Client: A histidine sits near the end of the last helix of my target, a YcgL domain-containing protein from Psittacicella. Its sequence is: MLVSVYVTKDSKFFLYVPFNPKFKNNLELYEDIPTEVKAKFKDGRFIKTINIKEKKLVQISNEEEFNQALANNGFYLFKIDESFVEKQIQQHLKTK

My starting minibinder is: NEEEEELREIFEALEEKVEKAEEDNKDFIEKAFDYFVELYQKSRSKIAEEAVRYLLVARLLNQ

A model of the two together, with the target as the first chain:
Amino acid sequence: MLVSVYVTKDSKFFLYVPFNPKFKNNLELYEDIPTEVKAKFKDGRFIKTINIKEKKLVQISNEEEFNQALANNGFYLFKIDESFVEKQIQQHLKTK
Amino acid sequence: NEEEEELREIFEALEEKVEKAEEDNKDFIEKAFDYFVELYQKSRSKIAEEAVRYLLVARLLNQ
């Protein structure tokens, strides 16, 4: 399954949506996404389209929640919180 | 202040390079991440934090 990934300008939120080649990565064309969610990504950008069968989504600890959000809502919104950032910083410093 | 304005300009240039670079820019992303992590640890700059968050995304999507 192909999924398109968007990020907010401040890099606090990620949005995963089912890939639709007719939309040419234009998030505004996704009618099922609430206006409030799309507004968060107004100043953001498209990153890439990924095949979720081929990648482990390391950012997503609960695959069932991810799959249900895509199926039921047509998108998955993920917040990078401070604890995740600090864990990644400490892991990086450990390998130095 | 001038120091924070300079950091924002550096981050914006970084964002532009990451966005223009195709999917093959793993070394640049790793070096930039190392730089901003150390800067954030020393200064607790909000701009360095934003850069770290951005580069975490770029790293994870390029695995």
């Amino acid at each position: 399954m192909l999924v398109s990934v968007y990020v907010t300008k401040d890099s606090k939120f990620f949005l995963y949506v089912p890939f639709n080649p007719k939309f040419k990565n234009n998030l505004e064309l996704y009618e099922d996404i609430p206006t409030e969610v799309k507004a968060k990504f107004k100043d953001g950008r498209f990153i890439k389209t990924i095949n979720i069968k081929e990648k482990k989504l390391v950012q997503i600890s609960n695959e069932e929640e991810f799959n249900q959000a895509l199926a039921n809502n047509g998108f998955y919104l993920f917040k990078i919180d401070e604890s995740f950032v600090e864990k990644q910083i400490q892991q990086h410093l450990k390998t130095k | 202040n001038e120091e924070e304005e300079e950091l924002r300009e550096i981050f914006e240039a970084l964002e532009e390079k990451v966005e223009k670079a195709e999917e093959d820019n793993k070394d640049f992303i790793e070096k930039a991440f190392d730089y901003f992590v150390e800067l954030y640890q020393k200064s607790r700059s909000k701009i360095a934090e934003e850069a770290v968050r951005y580069l975490l995304v770029a790293r994870l999507l390029n695995q």

Consultant: That helix and the neighbouring strands and loops form the site. All structures and outcomes here are computed, with no experimental measurement.

Client: What verdict would you give E15D, F33Y, D34E and R53F together?

Consultant: Very unfavourable; predicted binding drops sharply. No reliable pose emerges, so blame cannot be assigned. In the parent sequence, binder Phe33 and Asp34 meet the target's His92, Arg53 reaches its Ser11, Lys12, Ile80 and Val85, and Glu15 has no steady partner.

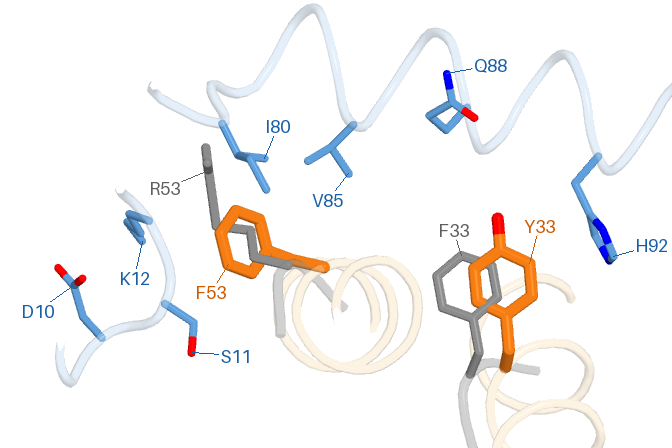
R53F and F33Y near target Lys12, Ile80, Val85 and His92, with old side chains gray, new ones orange and target residues blue. In every panel, a dashed line is a polar contact in that particular model; the text counts only contacts that most of the models share.

Client: What do V52L and Y54Q do to binding?

Consultant: They weaken it in the prediction. On the binder's third helix, Leu52 adds target Val85 to its Ile89 contact, and Gln54 hydrogen-bonds to target Ser11. But binder Arg53 and Leu56 both lose Val85, suggesting that the larger leucine displaces its neighbours.

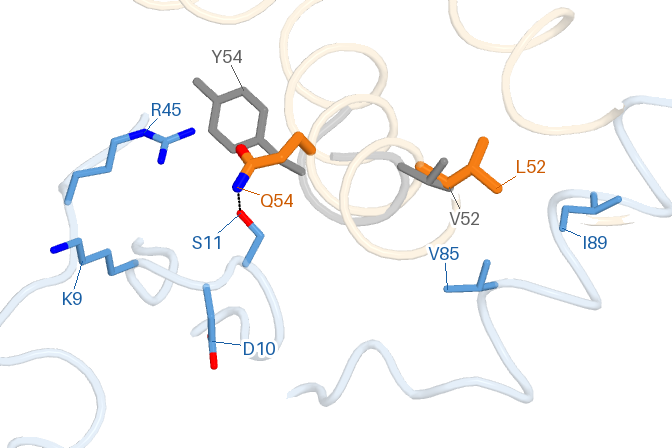
Y54Q and V52L with target Ser11, Val85 and Ile89.

Client: Do E19A and V57Y reduce affinity?

Consultant: No, predicted affinity seems steady. Tyr57 keeps the target's Phe14 and adds its Gln59, Phe78, Ile80, Asp81 and Phe84. Ala19 trades packing on target Arg45 for a backbone hydrogen bond to Lys48. Gains and losses may cancel, and the parent sequence stays.

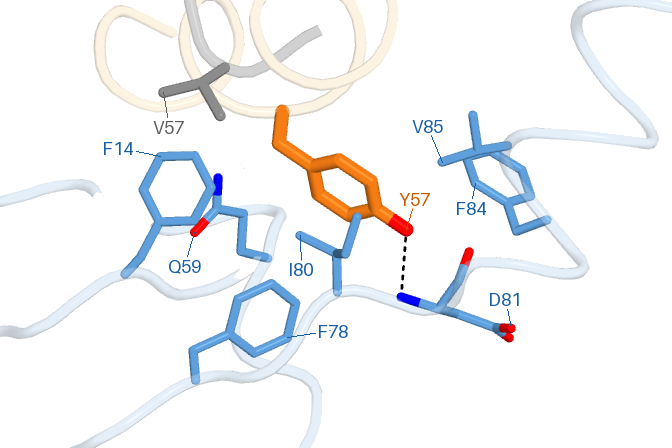
V57Y among target Phe14, Phe78, Ile80 and Phe84.

Client: Do V57R and R59Y weaken or strengthen binding?

Consultant: They weaken it, by prediction, and the placement becomes uncertain. Binder Val57 rests on the target's Phe14, where a charge is plausibly unwelcome, while binder Arg59 only grazes His92.

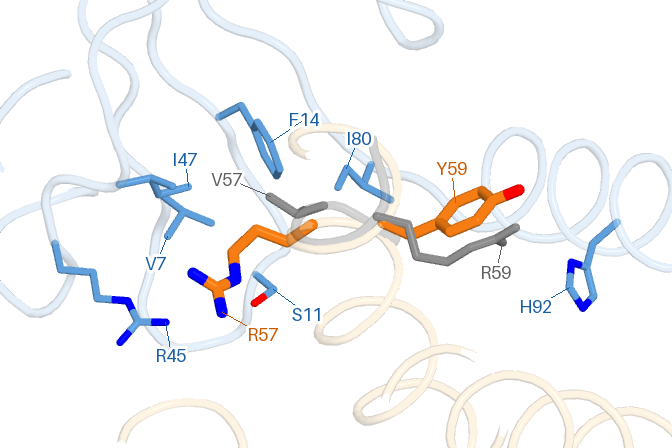
V57R and R59Y with target Phe14, Ile47 and His92.

Client: Is the K26P, F33Y, L61M variant a gain, a loss or neutral?

Consultant: A large predicted gain, and it becomes the parent sequence. Leu61 meets the target's Val5 and Lys55; Met61 keeps both, adds Phe14, Ile47 and Lys48, and forms a backbone hydrogen bond to Lys48. Flexible methionine seems suited to this hydrophobic strand surface, though its effect is not isolated. Tyr33 still lies against target His92, and Pro26 makes no lasting contact.

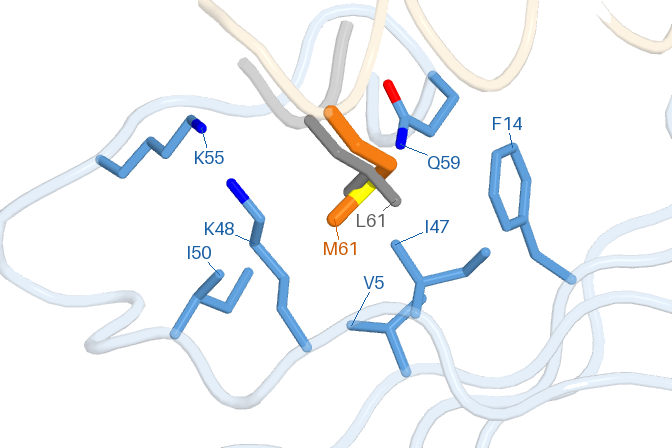
L61M beside target Val5, Phe14, Ile47 and Lys48.

Client: How would you judge R44L, V52N, R53F and L60G?

Consultant: Strongly unfavourable for predicted binding, with no trustworthy pose. They remove binder Arg44's salt bridge to target Glu86, put a polar group where Val52 meets Ile89, replace Arg53's hydrogen-bonding side chain, and strip Leu60 from the target's Phe14 and Phe84. Any of these could matter.

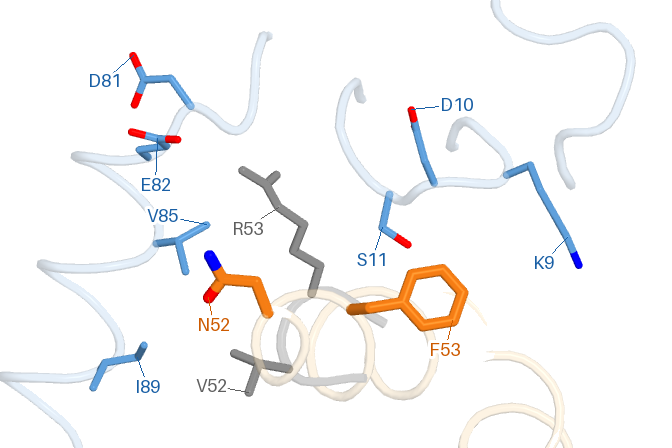
R53F and V52N near target Ser11, Val85 and Ile89, with the variant laid onto the earlier design's pose.

Client: What happens with E2M, E3L, E49F and A58S?

Consultant: Modelled binding strengthens, and all four carry forward. Binder Glu49 sits close to the target's like-charged Glu82, whereas Phe49 packs along Glu82, Val85, Glu86 and Ile89. Exchanging repulsion for nonpolar contact is the likeliest explanation, since the other three positions have no steady partners. Binder Glu19 also gains a salt bridge to target Arg45.

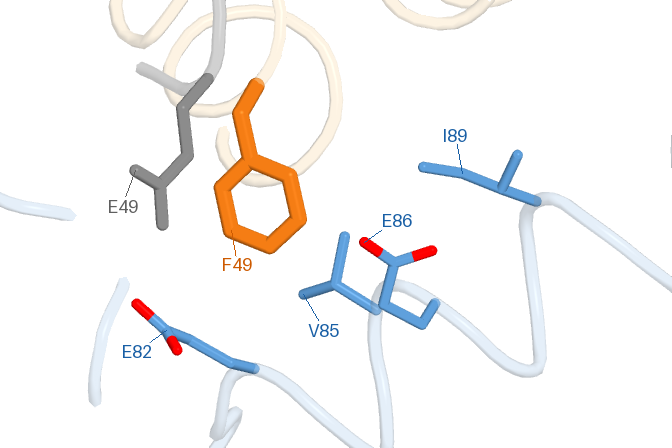
E49F with target Glu82, Val85, Glu86 and Ile89.

Client: Do A21G and A32N lower affinity?

Consultant: No, computed affinity seems to increase, so both join the parent sequence. Neither the loop position 21 nor the helical position 32 holds onto the target before or after, so contacts do not explain this.

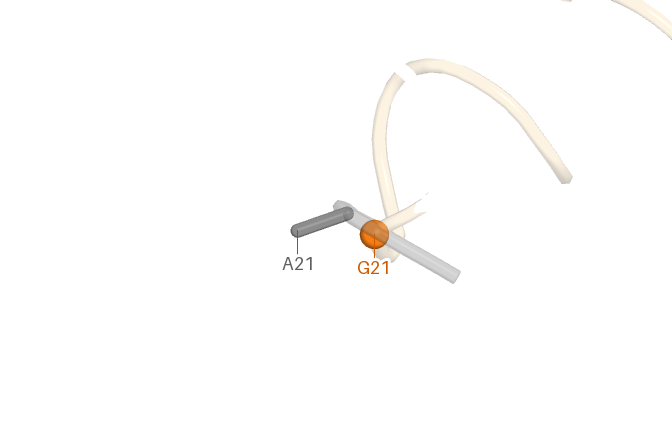
A21G, with no target residue close enough to draw.

Client: Is binding weaker or stronger with Y40K, R53S and L56E?

Consultant: Much weaker in the model, which cannot settle on a pose. Binder Tyr40 hydrogen-bonds to target Glu86 and covers Ile89, while Leu56 lies against Phe84, Val85 and Gln88. Charges probably suit that largely nonpolar helix face poorly, and serine lacks Arg53's reach.

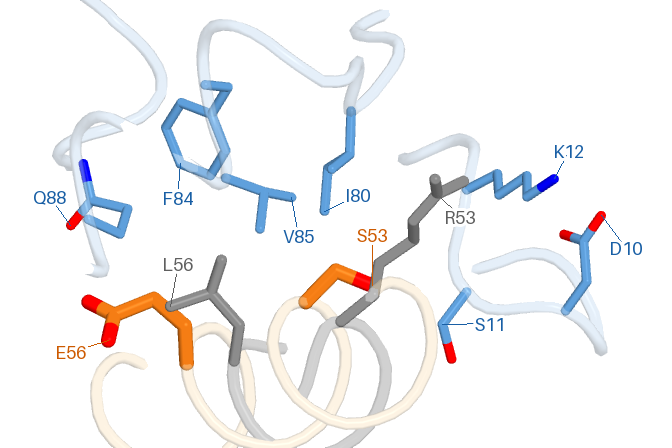
R53S and L56E with target Lys12, Phe84, Val85 and Gln88.

Client: How would you label the E30D, V57A, L60K variant?

Consultant: A large predicted loss. Ala57 keeps the target's Phe14 but loses Val7 and Ile47. Lys60 gives up Phe14 and Phe84, lying against target Val58 and Gln59 instead. Thinner hydrophobic packing is the probable cost; position 30 merely loses a faint touch on His92.

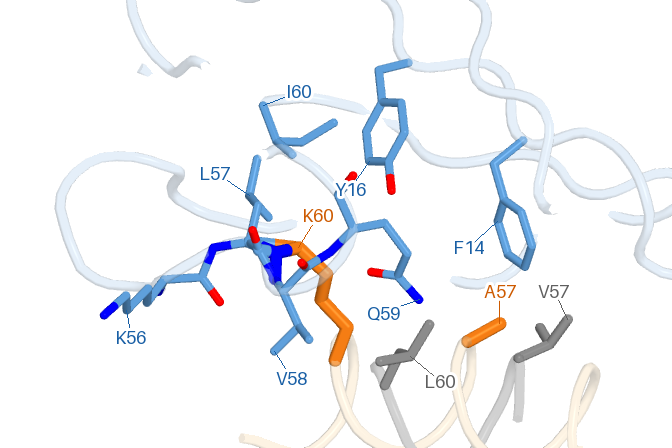
L60K and V57A near target Phe14, Val58 and Gln59.

Client: What is your verdict on E23D, Y33F and F49N?

Consultant: Unfavourable; expected binding goes down. Asn49 loses all of Phe49's packing on the target helix, and the shorter Asp23 drops the salt bridge to target Arg45, as does binder Glu19. Phe33 still contacts His92, so the other two mutations look more responsible.

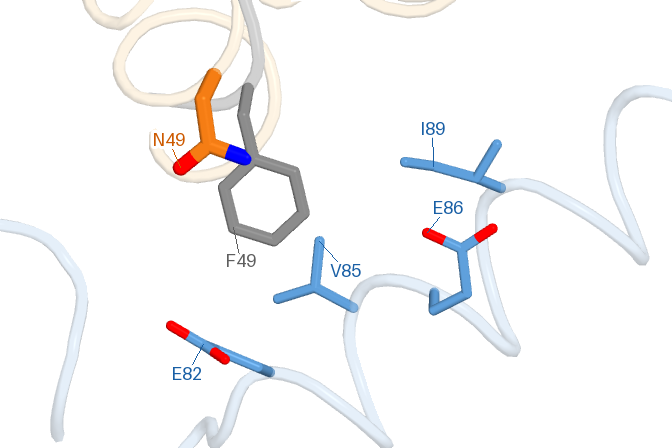
F49N facing target Glu82, Val85, Glu86 and Ile89.

Client: What do R59Y, L60T and Q63W do?

Consultant: They greatly weaken predicted binding. Tyr59 preserves a hydrogen bond to target His92, and Trp63 settles against Val58. Thr60 hydrogen-bonds to target Gln59 but abandons Phe14 and Phe84, suggesting that a polar contact cannot replace leucine's packing. Binder Glu19 also loses Arg45.

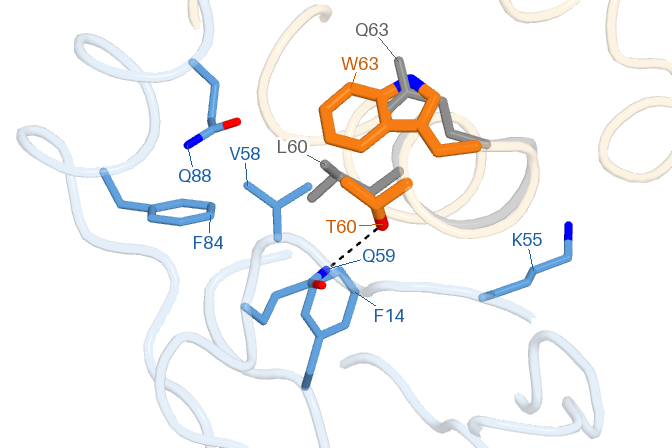
L60T and Q63W with target Phe14, Val58, Gln59 and Phe84.

Client: Do R53Y and R59E reduce affinity?

Consultant: Yes, modelled affinity seems to decrease. Tyr53 retains the target's Ile80 and Val85 and avoids Arg53's like-charge encounter with Lys12. However, Glu59 loses the hydrogen bond to target His92, and both binder salt bridges to Arg45 disappear, which may outweigh that relief.

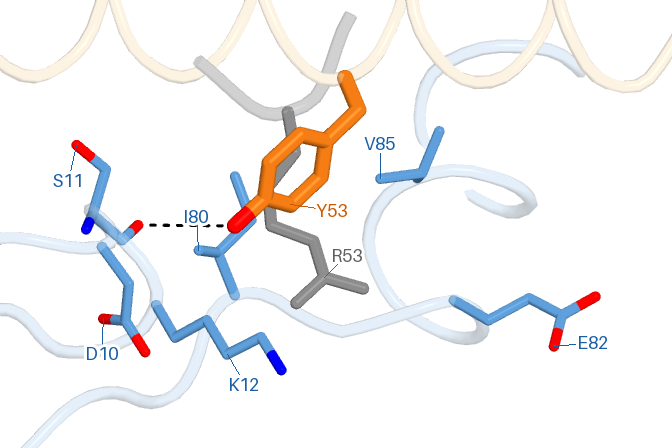
R53Y beside target Ser11, Lys12, Ile80 and Val85.

Client: Do E19S, R53E, M61L and Q63E weaken or strengthen binding?

Consultant: They weaken it greatly, as computed. Glu53 gains a salt bridge to target Lys12 but loses Ser11 and Ile80, and Ser19 lets go of Arg45. Leu61 keeps Phe14 and Ile47 and adds Val7, but loses Val5 and Ile50, while binder Glu63 takes over its backbone bonds to target Lys48 and Lys55. The new charge pair apparently cannot offset the losses.

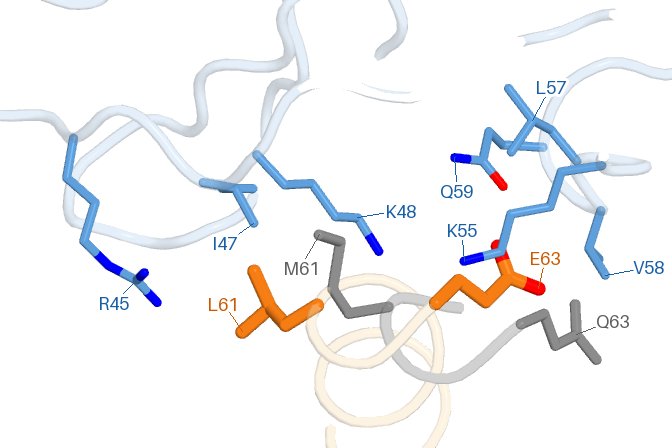
M61L and Q63E near target Ile47, Lys48 and Lys55, with the old binder laid onto the new pose.

Client: Gain, loss or neutral for D34P and Y54S?

Consultant: A heavy predicted loss. Pro34 touches target His92 without Asp34's hydrogen bond, and proline may distort the binder's second helix. Ser54 loses Tyr54's packing on target Arg45, and binder Glu19 detaches from that arginine too.

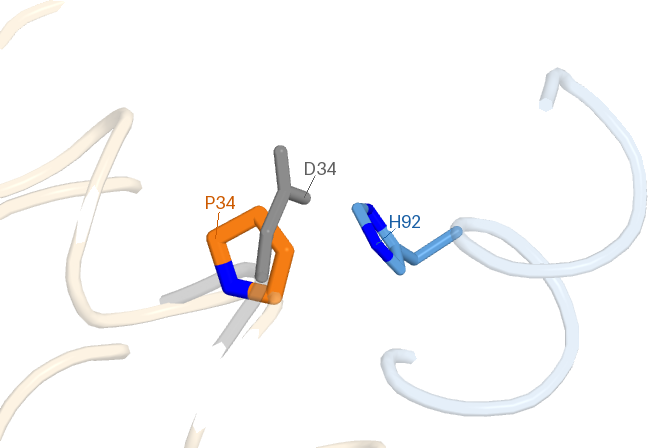
D34P next to target His92.

Client: What verdict would you give E19D and Y33L?

Consultant: Unfavourable; predicted binding falls. Asp19 keeps the charge but seems too short for target Arg45, and binder Glu23's bridge goes too. Leu33 only brushes target His92, which either aromatic ring packs against.

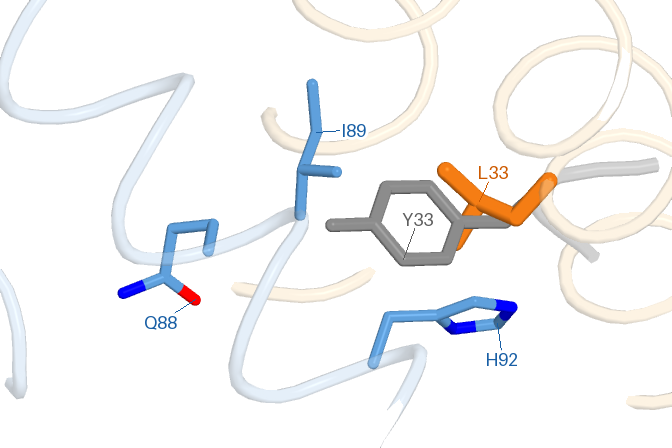
Y33L with target Gln88, Ile89 and His92.

Client: Which design comes out best?

Consultant: The one carrying E2M, E3L, A21G, K26P, A32N, E49F, A58S and L61M along with F33Y. It has a confident interface and is predicted to bind far better than the start: NMLEEELREIFEALEEKVEKGEEDNPDFIEKNYDYFVELYQKSRSKIAFEAVRYLLVSRLMNQ

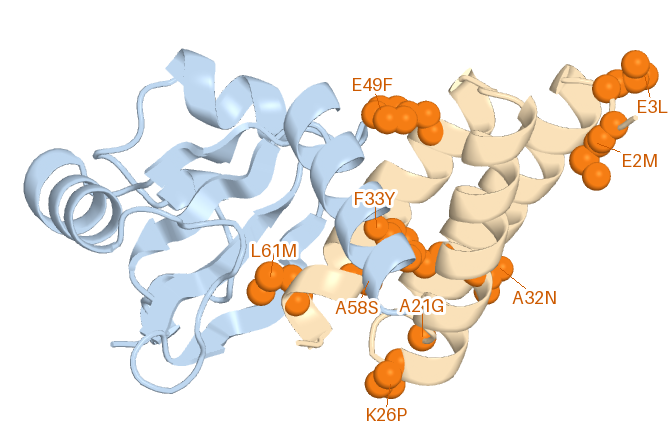
The final complex, with the target pale blue, the binder pale orange and side chains that differ from the start as orange spheres.

Client: So what does this target want from a binder?

Consultant: The predictions favour hydrophobic coverage of two surfaces, though the mutations come in groups and individual roles are inferred. Binder Val57, Leu60 and Met61 cover the patch around target Phe14. Binder Val37, Tyr40, Phe49, Val52 and Leu56 line the target helix around Val85 and Ile89, with Arg53 spanning from there to the Ser11 loop.

At the edges, they favour an aromatic residue at binder position 33 and hydrogen bonds from Asp34 and Arg59 for target His92. Binder Glu19, Glu23 and Tyr54 engage target Arg45, Asp24 pairs with target Lys48, and Arg44 with target Glu86. They argue against small or charged replacements in the hydrophobic patches, an acid facing target Glu82, shortening those two binder glutamates, and proline at position 34.